The binder, a nanobody, covers a helical surface where prolines and other nonpolar side chains lie among glutamates. The target is the 65 kDa regulatory subunit A alpha isoform-like protein of serine/threonine-protein phosphatase 2A from Aphidius gifuensis, possibly a single domain of it. All structures and binding effects described here are computed predictions, and none has been measured.

Target sequence: MSLRLNSIKKLLTIALALGAERTCSELMPFLTETIYNGDEVQLALAEQLGTFTPLVGRLDHVYCLLPPLEALATVDETVVRDKAVESLRNLASQHSPAYREDHFVPLVQRLTSGD

Starting nanobody: EVQLVESGGGLVQAGGSLRLSCVASGITLSGLYLAWYRQPPGNERDWVATIYYTFTTYADSVKGRFTVSRDNAKNTLYLQMNSLEPEDTATYYCWDYRNRIWGQGTLVTVSS

The predicted pose of the binder on its target:
Amino acid sequence: MSLRLNSIKKLLTIALALGAERTCSELMPFLTETIYNGDEVQLALAEQLGTFTPLVGRLDHVYCLLPPLEALATVDETVVRDKAVESLRNLASQHSPAYREDHFVPLVQRLTSGD
Amino acid sequence: EVQLVESGGGLVQAGGSLRLSCVASGITLSGLYLAWYRQPPGNERDWVATIYYTFTTYADSVKGRFTVSRDNAKNTLYLQMNSLEPEDTATYYCWDYRNRIWGQGTLVTVSS
């Protein structure tokens, strides 16, 4: 049920060991569906996911990081929401305007309609 | 009762196309992480594609040929399969990550 904080701090290492395909098909859905762990785990997730982009090495798979960040941007704890939004902005800044239009703009629209 | 029901499978020639459907009852698909998996004869289930809102990801073996989509009004998940190859022969399943539910599967046979 709950994620351990130490495991969250190793998410990049776990993602690299799984490879891009399993990170997107297994790890990211798992994280998205389990975000309701305690506030400290949520904050660690929001921080760690924002660090994945160039380190994962597959830019075409990097957008699979967006679903768990979107979920974290809607939780009750303001510190977690702020960190998730910061991480989303960091990821968006690393991508072309066309990529932002295709993937980030719809996410922002969902956040404004759901919040 | 919660159910996922796949349909649209059949026999098709290599190079052809099929569209699979997965209709949900007892749950609403909107907002869920959903996937297509396939099980070739005598093998394990392999991941094919995943969708969450507008985010889609694909296995390398199907990228560029398959498209996953969802129609929330019809509570239905789709898989458009183009340029089919004999290696695509499998039973195709839809998967709900949150509720951990499989459909019954629909058989796709691609003849050479």

Numbering runs sequentially along each chain and follows no antibody scheme. At the start, the binder's Y33 in CDR1 and Y52 in CDR2 rest against the target's T32 and P67, while framework W47 covers the target's E21 and S25. Each candidate is built from the running best and compared with it. Swaps always name binder residues.

## Candidate 1: Y97F and R98V

Y97F and R98V, both in CDR3, have a large negative predicted effect. In the starting design, Y97 lies against the target's P29 and hydrogen-bonds to the backbone of target S25, while R98 forms a salt bridge with target E33. Phenylalanine lacks the hydroxyl and valine lacks the charge. The candidate cannot be placed reliably on the target, and either loss could be responsible.

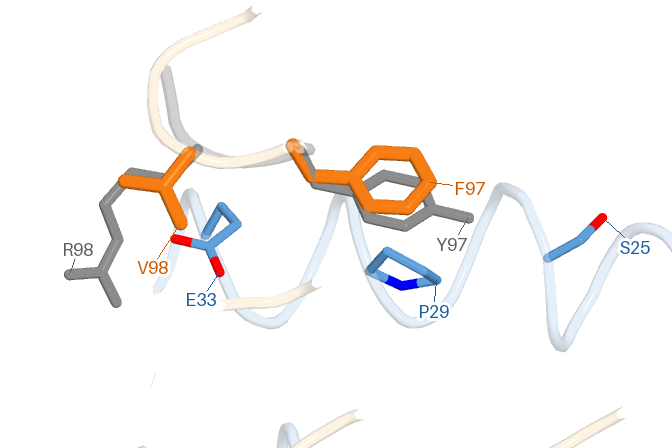
Y97F and R98V are laid onto the earlier pose near target S25, P29 and E33, with old side chains gray, new ones orange and target residues blue. The close-ups each come from a single predicted structure, whose polar contacts are dashed; the text goes by what most predictions agree on, which may be fewer bonds.

## Candidate 2: T54S and T57N

For the CDR2 swaps T54S and T57N, the predicted effect is positive, and the candidate becomes the running best. Position 54 only grazes the target's R110, before and after. Position 57 gives up its packing against target Y63 for faint contact with target C24 and C64. These contacts do not explain the gain.

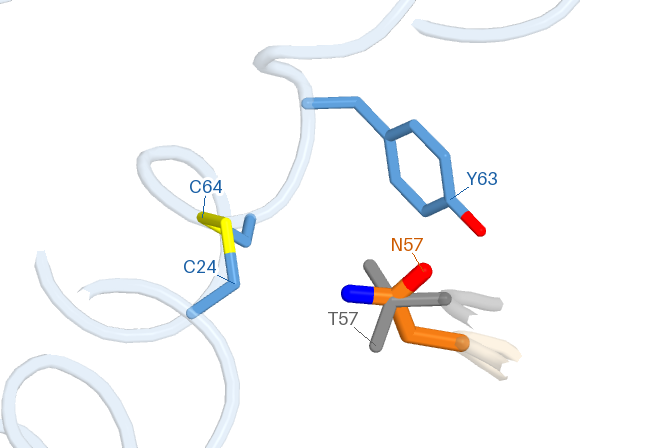
T57N is shown with target C24, Y63 and C64.

## Candidate 3: S54T and T56D

S54T and T56D in CDR2 are together predicted to be neutral, so neither is kept. The restored threonine at 54 now hydrogen-bonds to the target's R110, without a net benefit. D56 retains the backbone hydrogen bond that T56 makes to target Y63, plausibly because a main-chain bond needs no particular side chain.

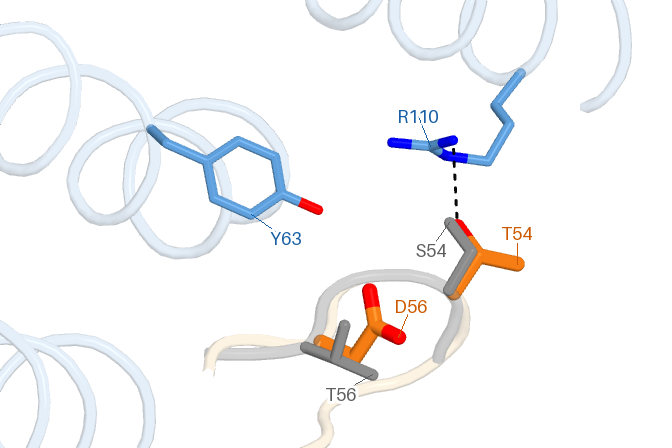
S54T and T56D are shown with target Y63 and R110.

## Candidate 4: A59G

A59G in CDR2 leaves predicted binding essentially unchanged and is not carried forward. Alanine and glycine both only brush the target's E21, so the methyl group appears to contribute little.

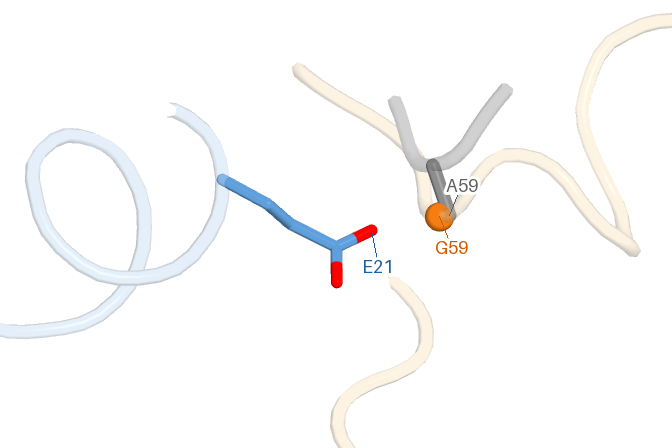
A59G is shown beside target E21.

## Candidate 5: L32W and F55L

Pairing L32W in CDR1 with F55L in CDR2 has a strongly negative predicted effect. The binder's L32 has only marginal contact with the target's E33, whereas F55 sits against target Y63, L66 and P67. No dependable binding arrangement emerges. Leucine may cover that nonpolar patch less well than a flat ring, or tryptophan may crowd position 32.

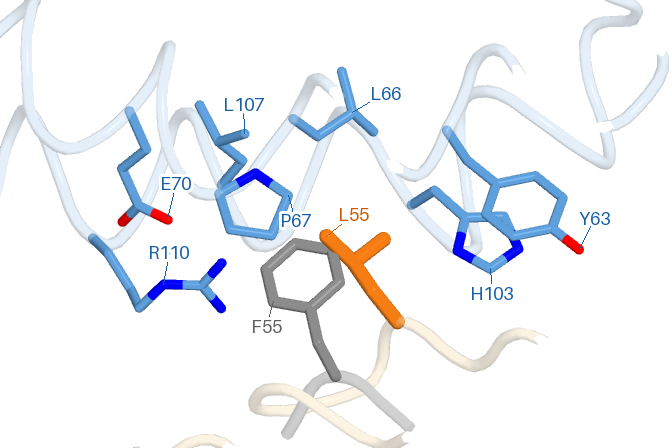
F55L is shown with target Y63, L66, P67, E70, H103, L107 and R110.

## Candidate 6: F55Y

The predicted effect of F55Y alone, in CDR2, is positive, and it joins the running best. The ring stays against the target's Y63, L66 and P67, and the residue gains hydrogen bonds to target E70 and R110. The added hydroxyl can both donate and accept, which likely suits a nonpolar patch bordered by an acid and a base.

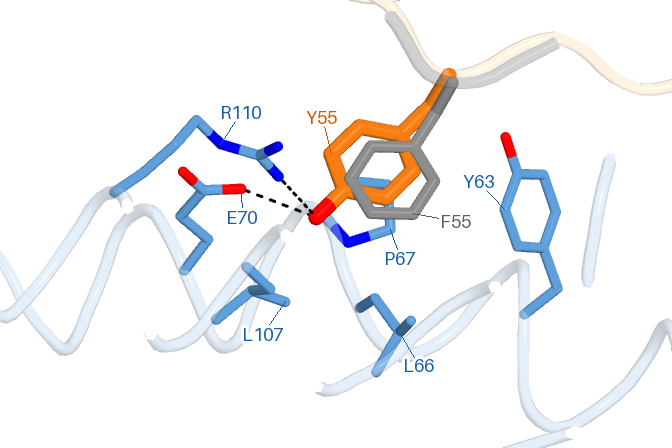
F55Y is shown with target Y63, L66, P67, E70, L107 and R110.

## Candidate 7: Y52W and A59F

Y52W and A59F, both in CDR2, give a positive predicted effect and are carried forward. Tryptophan keeps the tyrosine's contacts with the target's T32 and P67 and extends to target E70 and A71. F59 settles against target E21, which alanine hardly reaches. Both larger rings probably bury more surface, but their shares of the gain cannot be separated.

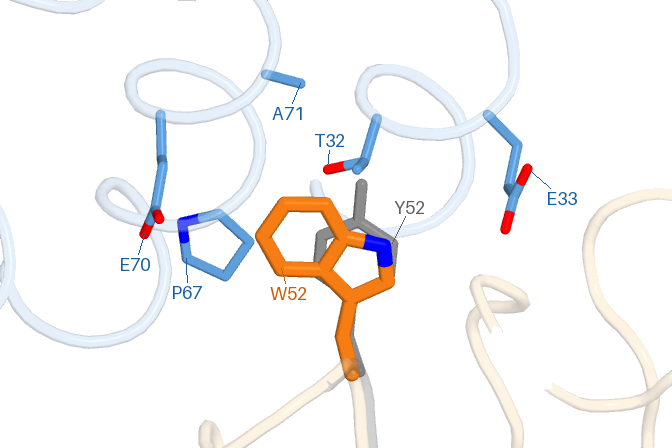
Y52W is shown with target T32, E33, P67, E70 and A71.

## Candidate 8: Y33W and T56E

With Y33W in CDR1 and T56E in CDR2, the predicted effect is large and negative. In the running best, the binder's Y33 nestles against the target's P29, T32, E33 and P67 and makes a backbone hydrogen bond with E33. Binder T56 supplies the backbone bond to target Y63.

The candidate's placement is uncertain. Since an acidic residue at 56 is tolerated in candidate 3, crowding by tryptophan is the likelier cause, though it is not tested alone.

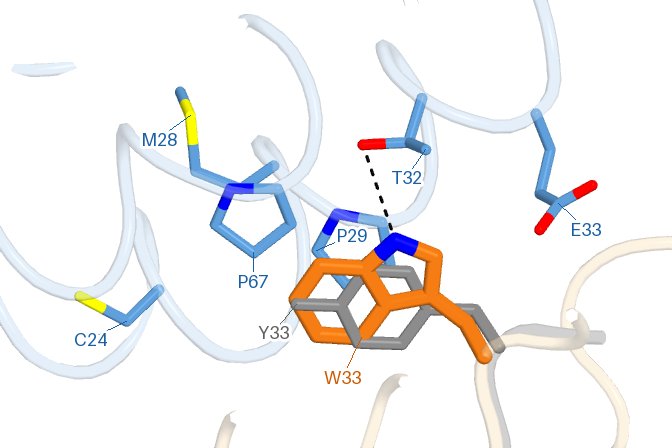
Y33W is shown with target C24, M28, P29, T32, E33 and P67.

## Candidate 9: Y55I and T56I

The adjacent CDR2 swaps Y55I and T56I have a markedly negative predicted effect, and no credible complex is obtained. Isoleucine at 55 offers neither a ring for the target's Y63, L66 and P67 nor a hydroxyl for target E70 and R110. That could account for the result, although I56 might also disturb the backbone bond to Y63.

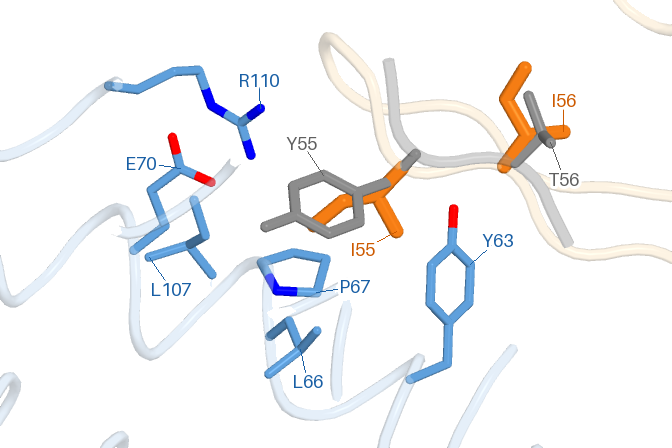
Y55I and T56I are laid onto the earlier pose near target Y63, L66, P67, E70, L107 and R110.

## Candidate 10: R98T

On its own, R98T in CDR3 has a large negative predicted effect. Arginine both lies along the target's E33 and pairs with its charge, and short, neutral threonine is ill suited to either role. The single swap leaves the binder without a reliable placement, suggesting that this interaction anchors the interface.

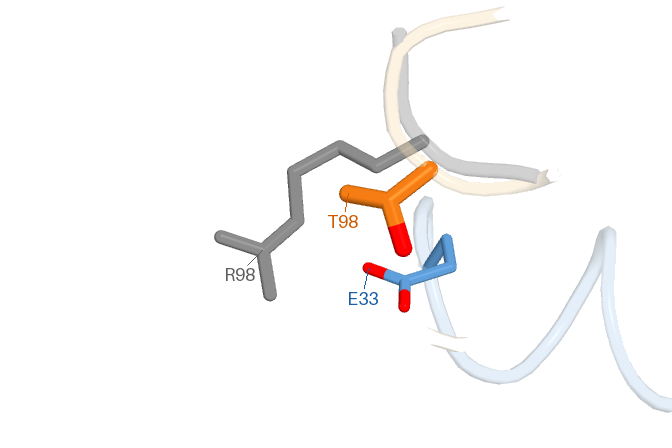
R98T is laid onto the earlier pose beside target E33.

## Candidate 11: L32Y and R98D

The predicted effect of L32Y in CDR1 with R98D in CDR3 is strongly negative, and the binding arrangement is unresolved. The binder's L32 is at the fringe of the target's E33. Aspartate at 98 removes the salt bridge and would bring a like charge toward that glutamate. Given candidate 10, losing arginine could suffice, so little can be concluded about position 32.

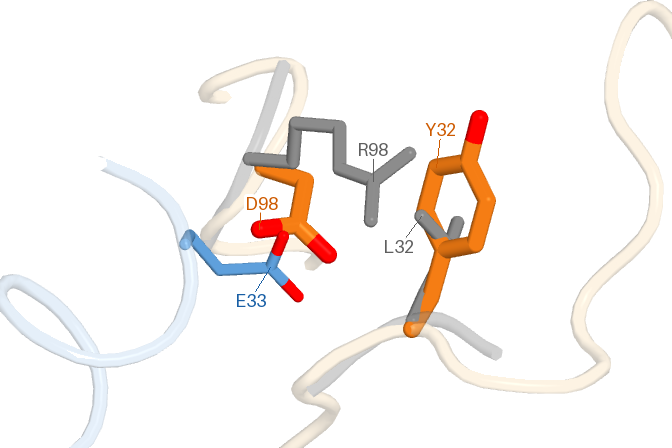
R98D and L32Y are laid onto the earlier pose beside target E33.

## Candidate 12: W52Y and R98N

Combining W52Y in CDR2 with R98N in CDR3 is also strongly negative in its predicted effect. Tyrosine offers a smaller ring where tryptophan spans the target's T32, P67, E70 and A71. Asparagine is polar but cannot form a salt bridge with target E33. No trustworthy placement is found, whereas earlier designs with Y52 and R98 do have one, which points toward the arginine loss.

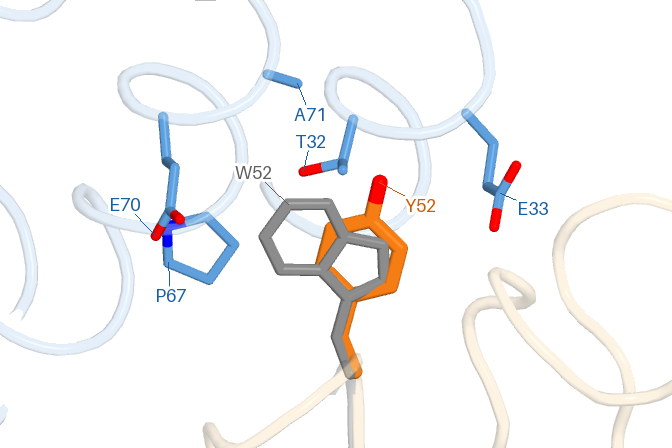
W52Y is laid onto the earlier pose near target T32, E33, P67, E70 and A71.

## Candidate 13: Y55T and F59W

Y55T and F59W in CDR2 produce a large negative predicted effect. T55 still contacts the target's P67 and hydrogen-bonds to target R110, but loses Y63, L66 and the bond to E70. W59 rests on target E21 as phenylalanine does. Nearby, binder N57 moves against Y63 and binder T56 loses its backbone bond to it.

A hydroxyl without the ring seems insufficient at 55, although W59 may contribute to the rearrangement.

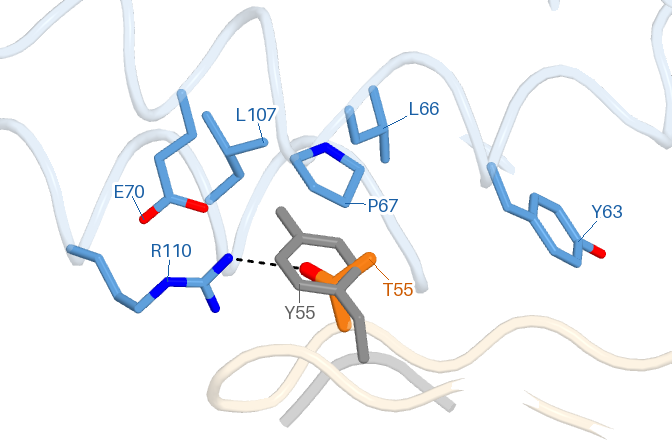
Y55T is shown with target Y63, L66, P67, E70, L107 and R110.

## Candidate 14: W52F and R98K

For W52F in CDR2 with R98K in CDR3, the prediction is a large negative effect. F52 holds the target's T32 and P67 but no longer reaches E70 or A71. K98 lies against target E33 without forming the salt bridge, so positive charge alone may not reproduce arginine's geometry. A new salt bridge between the binder's framework D60 and the target's R58 does not make up the difference.

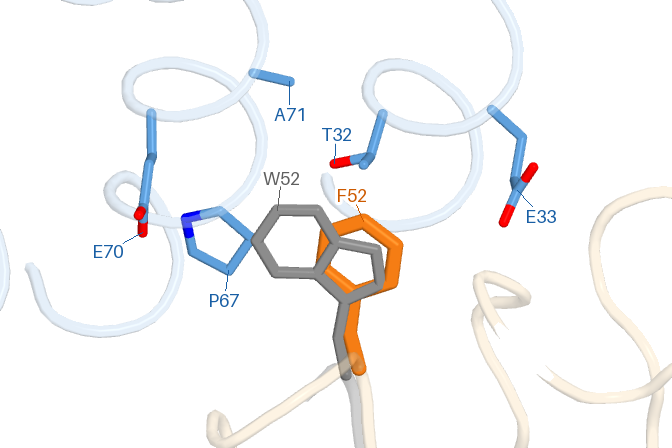
W52F is shown with target T32, E33, P67, E70 and A71.

## Candidate 15: T56S and R98K

T56S in CDR2 and R98K in CDR3 are chemically conservative, yet their predicted effect is strongly negative. The candidate has no well-defined position on the target. Serine could in principle keep the backbone bond to the target's Y63. Lysine lacks arginine's broad guanidinium group for pairing with target E33, making it the more likely cause, though it is not isolated.

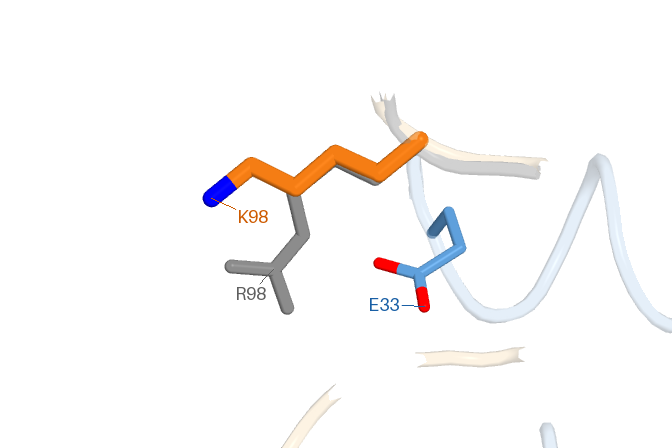
R98K is laid onto the earlier pose beside target E33.

## Candidate 16: Y33N and Y55V

A large negative effect is predicted for Y33N in CDR1 with Y55V in CDR2. The swaps remove the ring that covers the target's P29 and T32 and the ring that covers target Y63 and L66, both of which also touch P67. Valine cannot hydrogen-bond to target E70 or R110 through its side chain either. The complex cannot be modelled with confidence, and either swap could be the reason.

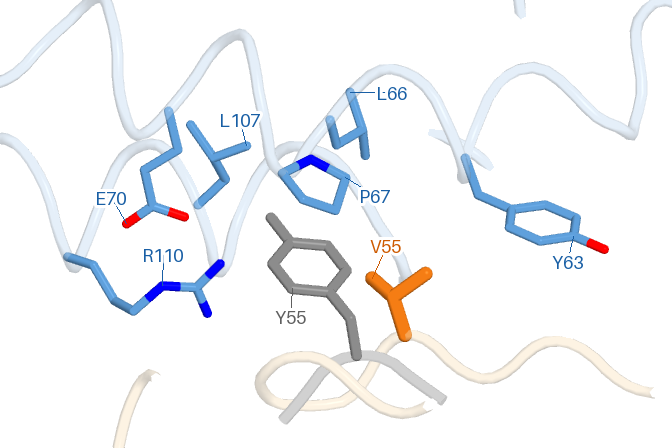
Y55V is shown with target Y63, L66, P67, E70, L107 and R110.

## Candidate 17: W52Y and N57S

W52Y and N57S, both in CDR2, have a markedly negative predicted effect. Y52 keeps the target's T32 and P67 but gives up E70 and A71. S57 leans on target Y63 instead of skimming target C24 and C64, and binder T56 loses its backbone bond to Y63. Reduced coverage at 52 and a shifted loop are both plausible explanations.

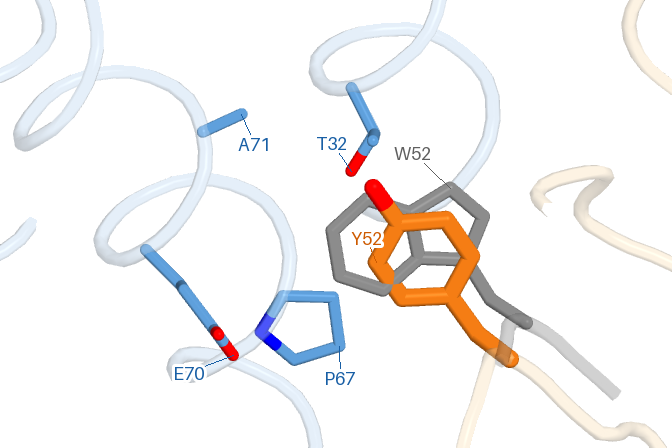
W52Y is shown with target T32, P67, E70 and A71.

## Candidate 18: W52Y and Y55R

When W52Y is paired with Y55R in CDR2, the predicted effect is large and negative, with no convincing placement. Tyrosine at 52 would probably again fall short of the target's E70 and A71. Arginine at 55 might pair with E70, but it would bring a like charge toward target R110 and take the ring away from target Y63, L66 and P67.

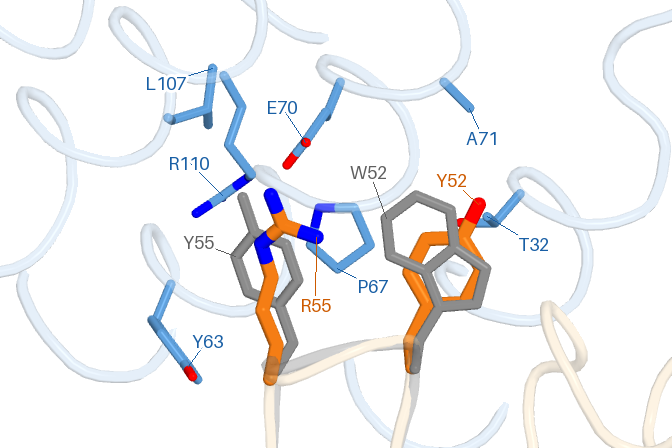
W52Y and Y55R are laid onto the earlier pose near target T32, Y63, P67, E70, A71, L107 and R110.

## The resulting design

Candidate 7 is the overall best, carrying Y52W, T54S, F55Y, T57N and A59F, all in CDR2. Its predicted advantage over the start is large, and its modelled interface is moderately confident.

Final nanobody: EVQLVESGGGLVQAGGSLRLSCVASGITLSGLYLAWYRQPPGNERDWVATIWYSYTNYFDSVKGRFTVSRDNAKNTLYLQMNSLEPEDTATYYCWDYRNRIWGQGTLVTVSS

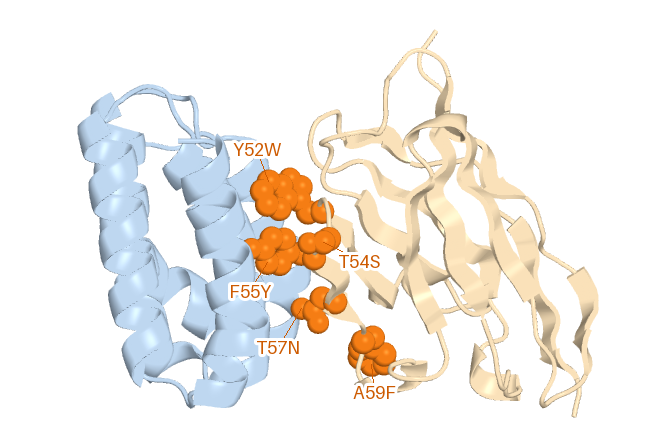
The whole final complex is shown with the target pale blue, the binder pale orange and the side chains that differ from the start as orange spheres.

## What the target asks of a binder

The predictions favor aromatic rings around the target's P67 and an arginine facing its E33. Single swaps give the clearest evidence, supporting R98 for the salt bridge and Y55 for a ring whose hydroxyl reaches target E70 and R110.

Paired swaps support tryptophan at binder position 52, spanning target T32 to A71, and phenylalanine at 59 against target E21. They also favor retaining binder Y33 and Y97 around target P29, and the backbone bond from position 56 to target Y63. Framework W47 covers target E21 and S25 but is never varied. Binder S54 and N57 arrive together with a gain that their contacts leave unexplained.

The predictions argue against replacing R98, even with lysine, and against nonaromatic residues at 55. Smaller rings at 52 and replacements for Y33 are also disfavored, although these appear only alongside other swaps.